Mutating a minibinder against a Paracoccus DUF1636 protein

The binder covered a patch of the DUF1636 domain-containing protein from Paracoccus where an exposed strand, carrying basic side chains, runs beside a cluster of aromatic and aliphatic residues. The binder, 82 residues long, met this surface with its first helix and fourth strand. All structures and outcomes here were predicted by computer, and none was measured in an assay.

Target sequence: MRVRLTLPPDVRADALADALTDALTDALAGLPVQLCRAGLQAAGAKPVLMAMQAERRASYLFHGLAVTDVGDIAATLRAYLDAPGGWITDARTCGRLRLCLKTRIPAG

Starting binder: SRLIEAALREADDMIRNFQGYEVKEIVLAEQLGDRVILILRISSGEYYVSLYSARLGKAAIEITEDTLEEARRAARRFVANN

Backbone model:
Amino acid sequence: MRVRLTLPPDVRADALADALTDALTDALAGLPVQLCRAGLQAAGAKPVLMAMQAERRASYLFHGLAVTDVGDIAATLRAYLDAPGGWITDARTCGRLRLCLKTRIPAG
Amino acid sequence: SRLIEAALREADDMIRNFQGYEVKEIVLAEQLGDRVILILRISSGEYYVSLYSARLGKAAIEITEDTLEEARRAARRFVANN
């Protein structure tokens, strides 16, 4: 199983994508995570959007993210990996991402 | 109804334990067959919207909107698409 982090392809996400790429080769090395740049469809959402998904796990859409959120994104990714089915019930370690949740959809 | 109560419990869990907010007002809580549509005003001033499914035992989708108008539009969309 691999967690997919998806950022939009537009330039406004470049700084965050670069920071996450660095984190995935450093502090998050070895985690089963892949960063993708693809079209995200979310009407009215504030840039930058990020989806966090895996097969047979819950899907999360976050919005309003900034490059300074990389640490909280990392913490949220660890909570997602630890949570059964990706269903985070206690988000106290997720920092600012608690405020950035736009959408949650259960597995299946 | 029991289904509305189940939907409200799940919504309360998300709002309190994920987002760190509290429900301030139940704007809409309506059972539609085996599903429940919710609009809840939360302590941030935003609106939680969800479509709860008895088949899944959880919300099929949950979203947060900034205004009541956006929340009502999202609720209509959820009902139409699910």

Each variant was built from, and compared with, the best design so far, called the working design.

Variant 1. M14K/A60W changed a helix methionine that lay against the target's L101 and R104, and a strand alanine that grazed its I105 and P106. The result was a large predicted loss, with no reliable placement of the binder. Lysine may have been repelled by R104, or tryptophan may have been too bulky.

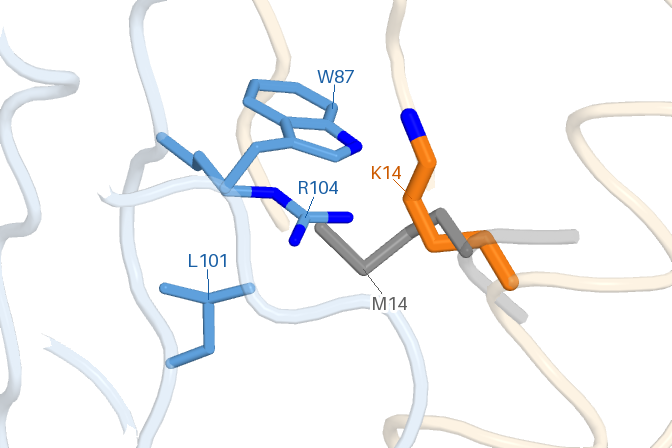
M14K near target W87, L101 and R104, with the old side chain gray, the new one orange and target residues blue. Each close-up shows one of several predicted models, with close polar atoms joined by dashes; the description keeps to bonds found in a majority of the models.

Variant 2. M14E/F18Y altered the same methionine and a helix phenylalanine nestled among the target's Y60, F62, I88, A91, R98 and L101. It ranked far lower, and the complex could not be modelled with confidence. Both mutations added polarity to a greasy contact, so either could have been responsible.

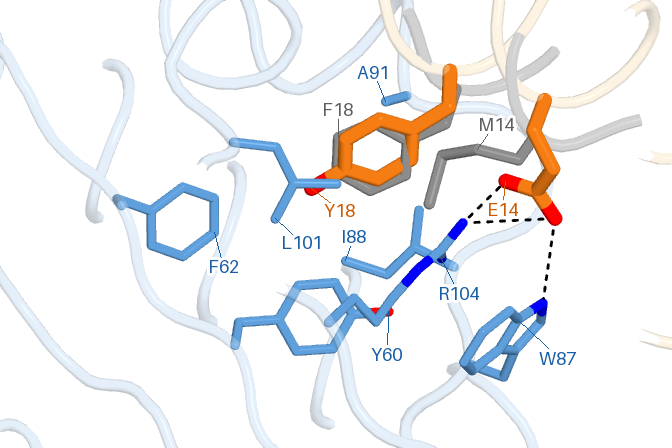
M14E and F18Y with target Y60, F62, W87, I88, A91, L101 and R104.

Variant 3. Y21N/R35N replaced a loop tyrosine resting on the target's L99 and a second-strand arginine with no lasting target contact. The pair gave a predicted gain and became the working design. Neither asparagine engaged the target steadily, and the binder's F18 lost touch with target F62, so the contacts did not explain the gain.

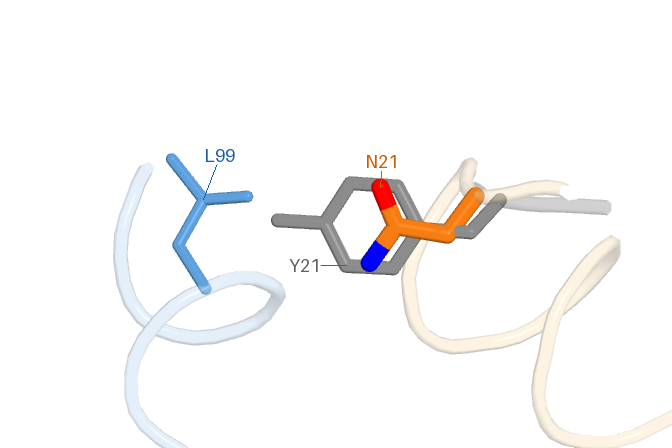
Y21N beside target L99.

Variant 4. E10A/E65R removed a helix glutamate that brushed the target's W87 and a strand glutamate salt-bridged to its K102. A large predicted loss followed. A10 made no steady contact, while R65 lay against K102, putting positive charges side by side. Repulsion was the likely cause, though E10A may have contributed.

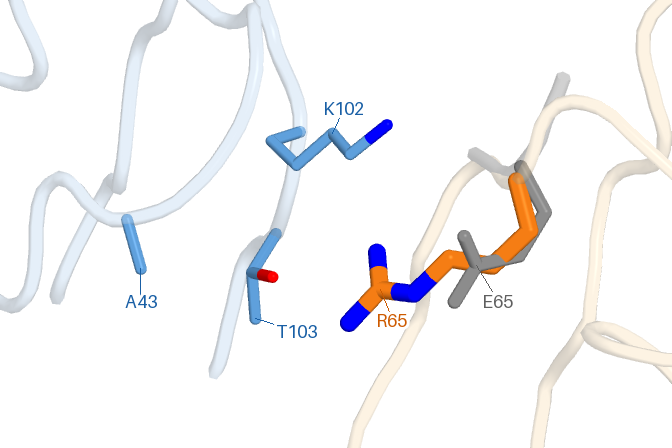
E65R with target A43, K102 and T103.

Variant 5. E46Q/E62K changed a third-strand glutamate without steady target contact and a fourth-strand glutamate that held the target's R104 through backbone hydrogen bonding, packing and a salt bridge. This variant ranked much lower and had no dependable docked position. A lysine facing arginine was the natural suspect, but it was not tested alone.

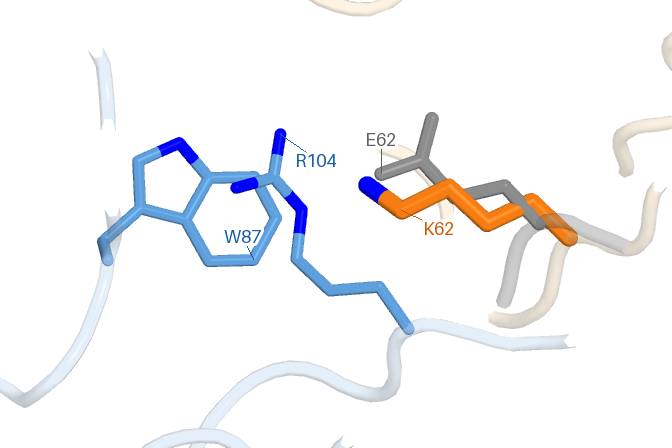
E62K with target W87 and R104.

Variant 6. F18M/D66E exchanged the helix phenylalanine in the target's hydrophobic cluster and a loop aspartate salt-bridged to its K46. The predicted loss was large. M18 kept most of the contacts but no longer packed against target R98, and E66 gave up the salt bridge, only skimming target H63. The binder's E62 also lost its packing with R104. A flexible methionine may have filled the site less well than a flat ring, and the broken bridge could have mattered too.

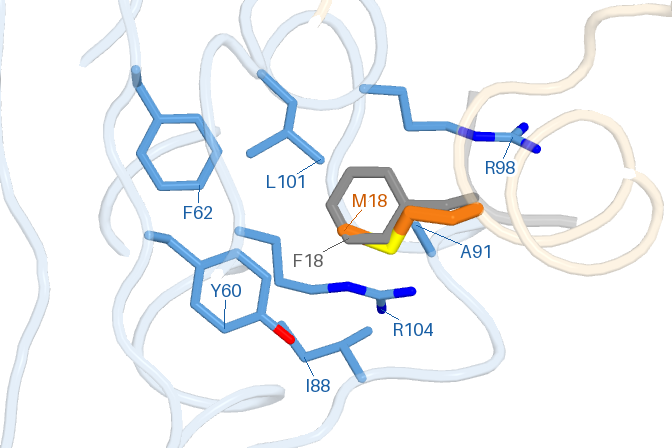
F18M among target Y60, F62, I88, A91, R98, L101 and R104.

Variant 7. F18A/K58W shrank that phenylalanine and enlarged a strand lysine lying along the target's W87 and P106. It fell far lower in the ranking, with no trustworthy binding mode. Alanine probably left the hydrophobic site unfilled, while tryptophan may have crowded W87.

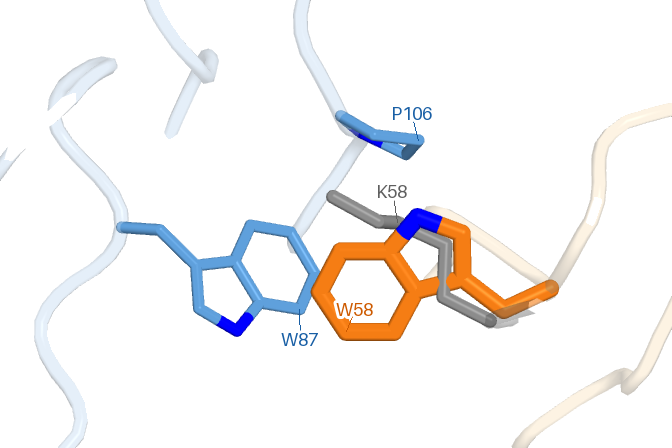
K58W, laid onto the working design's pose, with target W87 and P106.

Variant 8. Q19Y replaced a helix glutamine that only lightly met the target's R98 and L99. It ranked higher and was carried forward. The tyrosine settled against target L101 and hydrogen-bonded to its backbone, while the binder's M14 lost contact with that leucine. A ring tipped with a hydroxyl apparently suited a spot offering both a nonpolar side chain and an accessible backbone.

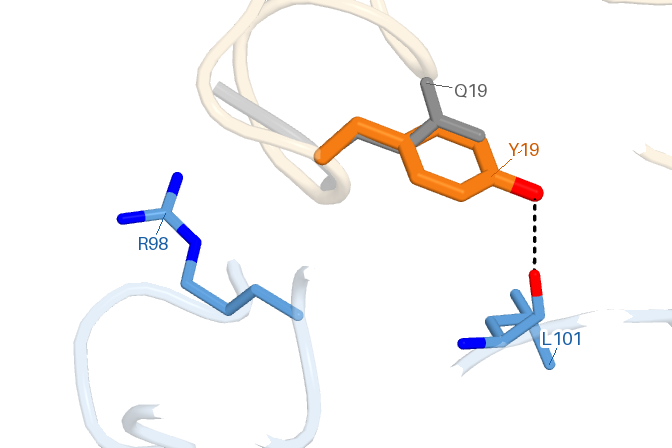
Q19Y with target R98 and L101.

Variant 9. F18Q/A59M changed the phenylalanine in the hydrophobic cluster and a strand alanine at the fringe of the target's W87 and P106. The outcome was a large predicted loss, and the binder's position became uncertain. A polar amide was probably a poor match for the cluster, although the longer side chain at 59 could also have interfered.

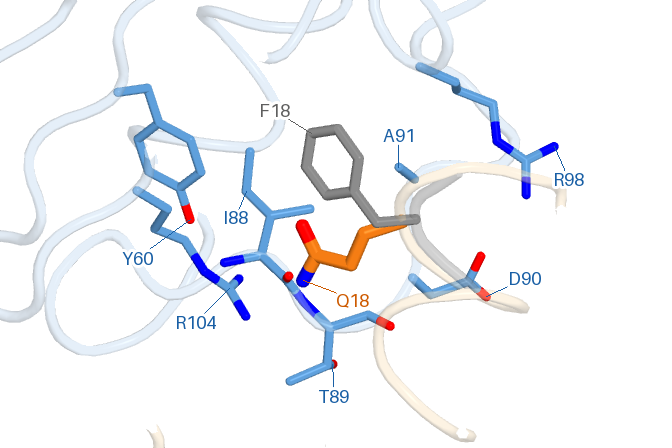
F18Q, laid onto the working design's pose, with target Y60, I88, T89, D90, A91, R98 and R104.

Variant 10. N21F put a ring back in the loop, where asparagine had no steady target contact. The ranking was essentially unchanged, and N21 stayed. Phenylalanine reached the target's L99, as the original tyrosine had, but the binder's T64 lost its hydrogen bond to the backbone of target L101. Taken with variant 3, this suggested that covering L99 offered little net benefit.

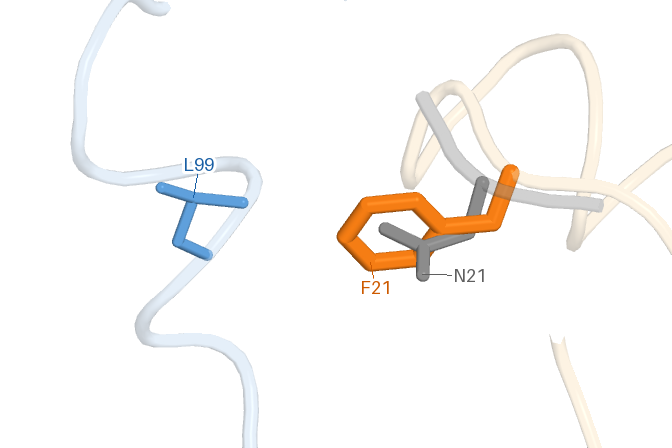
N21F beside target L99.

Variant 11. I63Y enlarged a strand isoleucine that sat against the target's T103. It ranked far lower. Tyrosine touched target A43, K102 and T103, and the binder's T64 gained a hydrogen bond to target K46. However, T64 lost its bond to the L101 backbone, and the binder's I61 came away from target I105. The ring probably made its contacts at the cost of disturbing the paired strands.

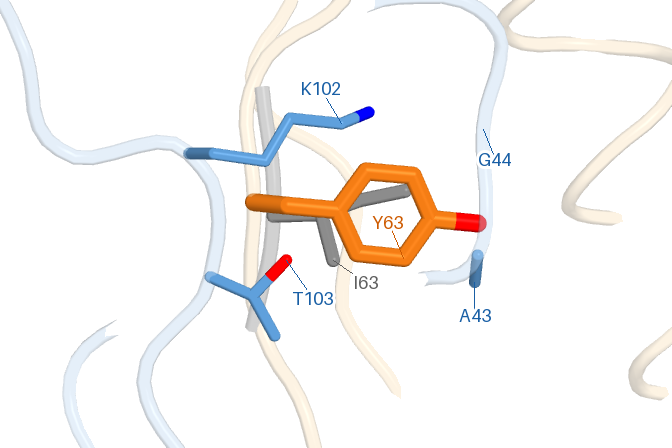
I63Y with target A43, G44, K102 and T103.

Variant 12. I61V trimmed a methyl group from a strand isoleucine in contact with the target's T103 and I105. This brought a large predicted loss. Valine only grazed the target from T103 to P106, suggesting that isoleucine's extra reach was needed for a snug fit.

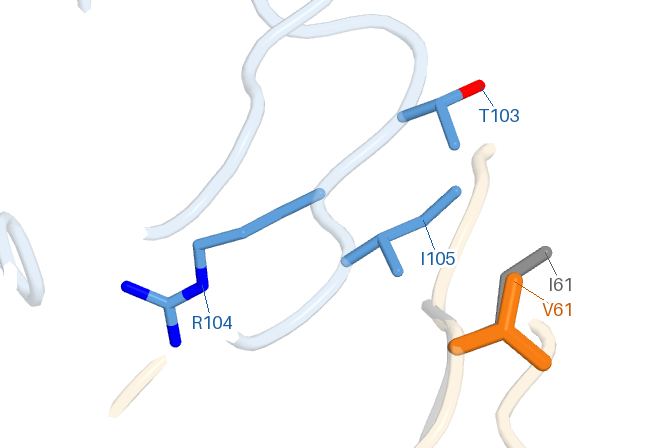
I61V with target T103, R104 and I105.

Variant 13. L56F/E65R changed a loop leucine that brushed the target's P106 and the glutamate paired with its K102. The variant ranked much lower, and no convincing complex emerged. As in variant 4, a second mutation clouded the reading, but both results were consistent with repulsion between R65 and K102.

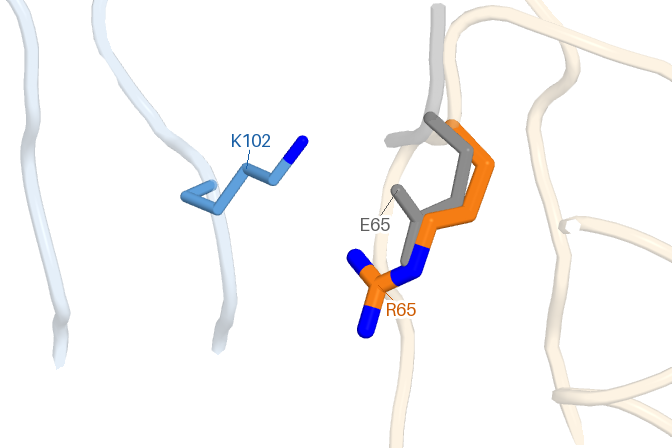
E65R beside target K102.

Variant 14. A59L/E62Q enlarged the alanine near the target's W87 and P106 and neutralized the glutamate bridged to its R104. A large predicted loss resulted, without a well-defined docking position. Crowding by leucine, the missing charge or both could have been the cause.

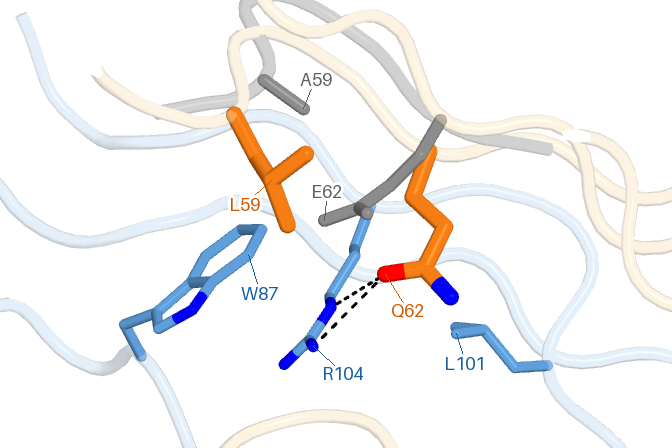
A59L and E62Q with target W87, L101 and R104.

Variant 15. A59P/I63T changed that same alanine and the isoleucine resting on the target's T103. It produced a predicted gain and became the working design. Proline fitted against target W87, while threonine hydrogen-bonded to T103 and the backbone of K102. Compact proline may have fitted where longer side chains could not, and threonine offered strand-friendly branching with a hydroxyl for polar neighbours. Their separate shares were unknown.

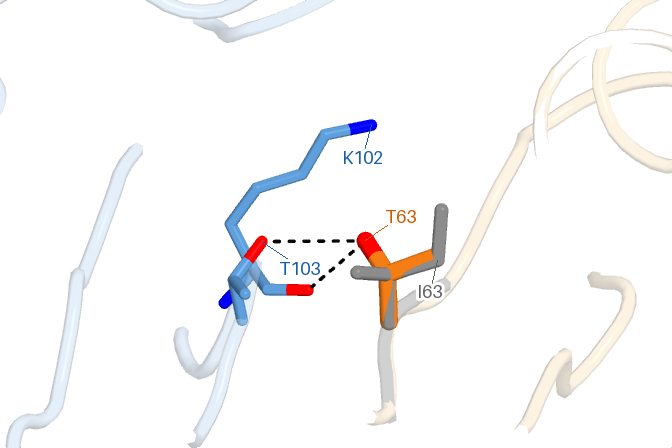
I63T with target K102 and T103.

Variant 16. E62Q, now alone, removed the charge from the glutamate salt-bridged to the target's R104. It ranked about level, and E62 was retained. Glutamine kept the backbone pairing and packing and replaced the bridge with a hydrogen bond, though the binder's Y19 lost its bond to the backbone of target L101. The charge thus seemed dispensable here. That pointed toward A59L in variant 14, with the caveat that the working design had since changed.

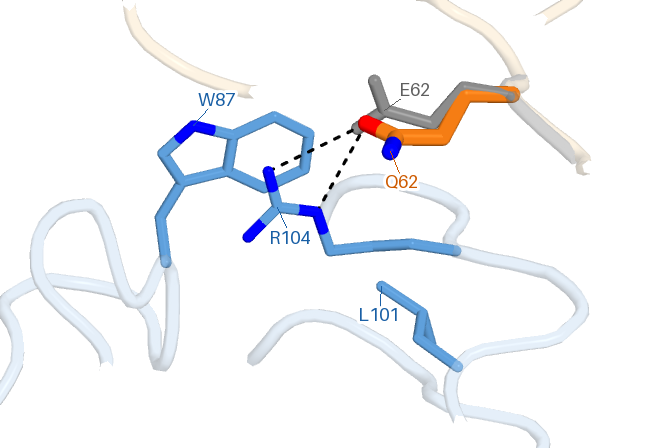
E62Q with target W87, L101 and R104.

The best design was variant 15, carrying Q19Y/Y21N/R35N/A59P/I63T. It ranked far higher than the start, and its interface was predicted with confidence.

Final binder: SRLIEAALREADDMIRNFYGNEVKEIVLAEQLGDNVILILRISSGEYYVSLYSARLGKPAIETTEDTLEEARRAARRFVANN

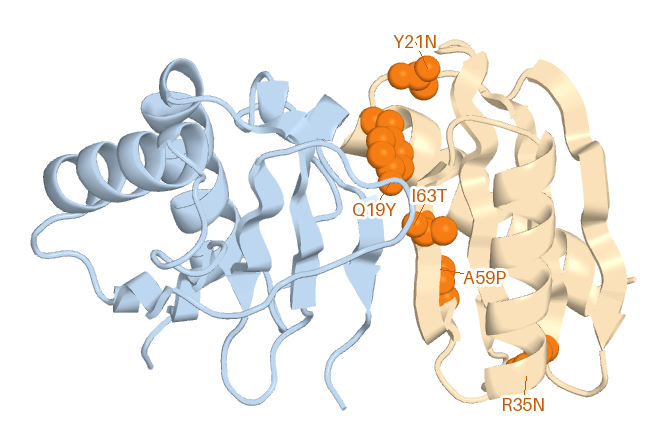
The final complex, with the target pale blue, the binder pale orange and side chains that differ from the start as orange spheres.

The predictions favored a binder that paired its strand backbone with the target's K102 and R104, through positions 64 and 62. Along that strand, they favored isoleucine at 61 against target T103 and I105, glutamate or glutamine at 62 facing R104, and glutamate at 65 facing K102. Proline at 59, next to K58 on target W87, and a small hydrogen-bonding threonine at 63 were favored as a pair.

On the helix, the predictions favored tyrosine at 19 against target L101, and keeping M14 beside R104 and F18 among Y60, I88, A91, R98 and L101. Every replacement at 14 or 18 ranked far lower, though always alongside another mutation. Position 21 needed no ring.

The clearest things to avoid were shortening 61 and placing a bulky ring at 63. Evidence from paired mutations also argued against positive charges opposite the target's K102 and R104, and against larger side chains at 58 to 60, other than the compact proline.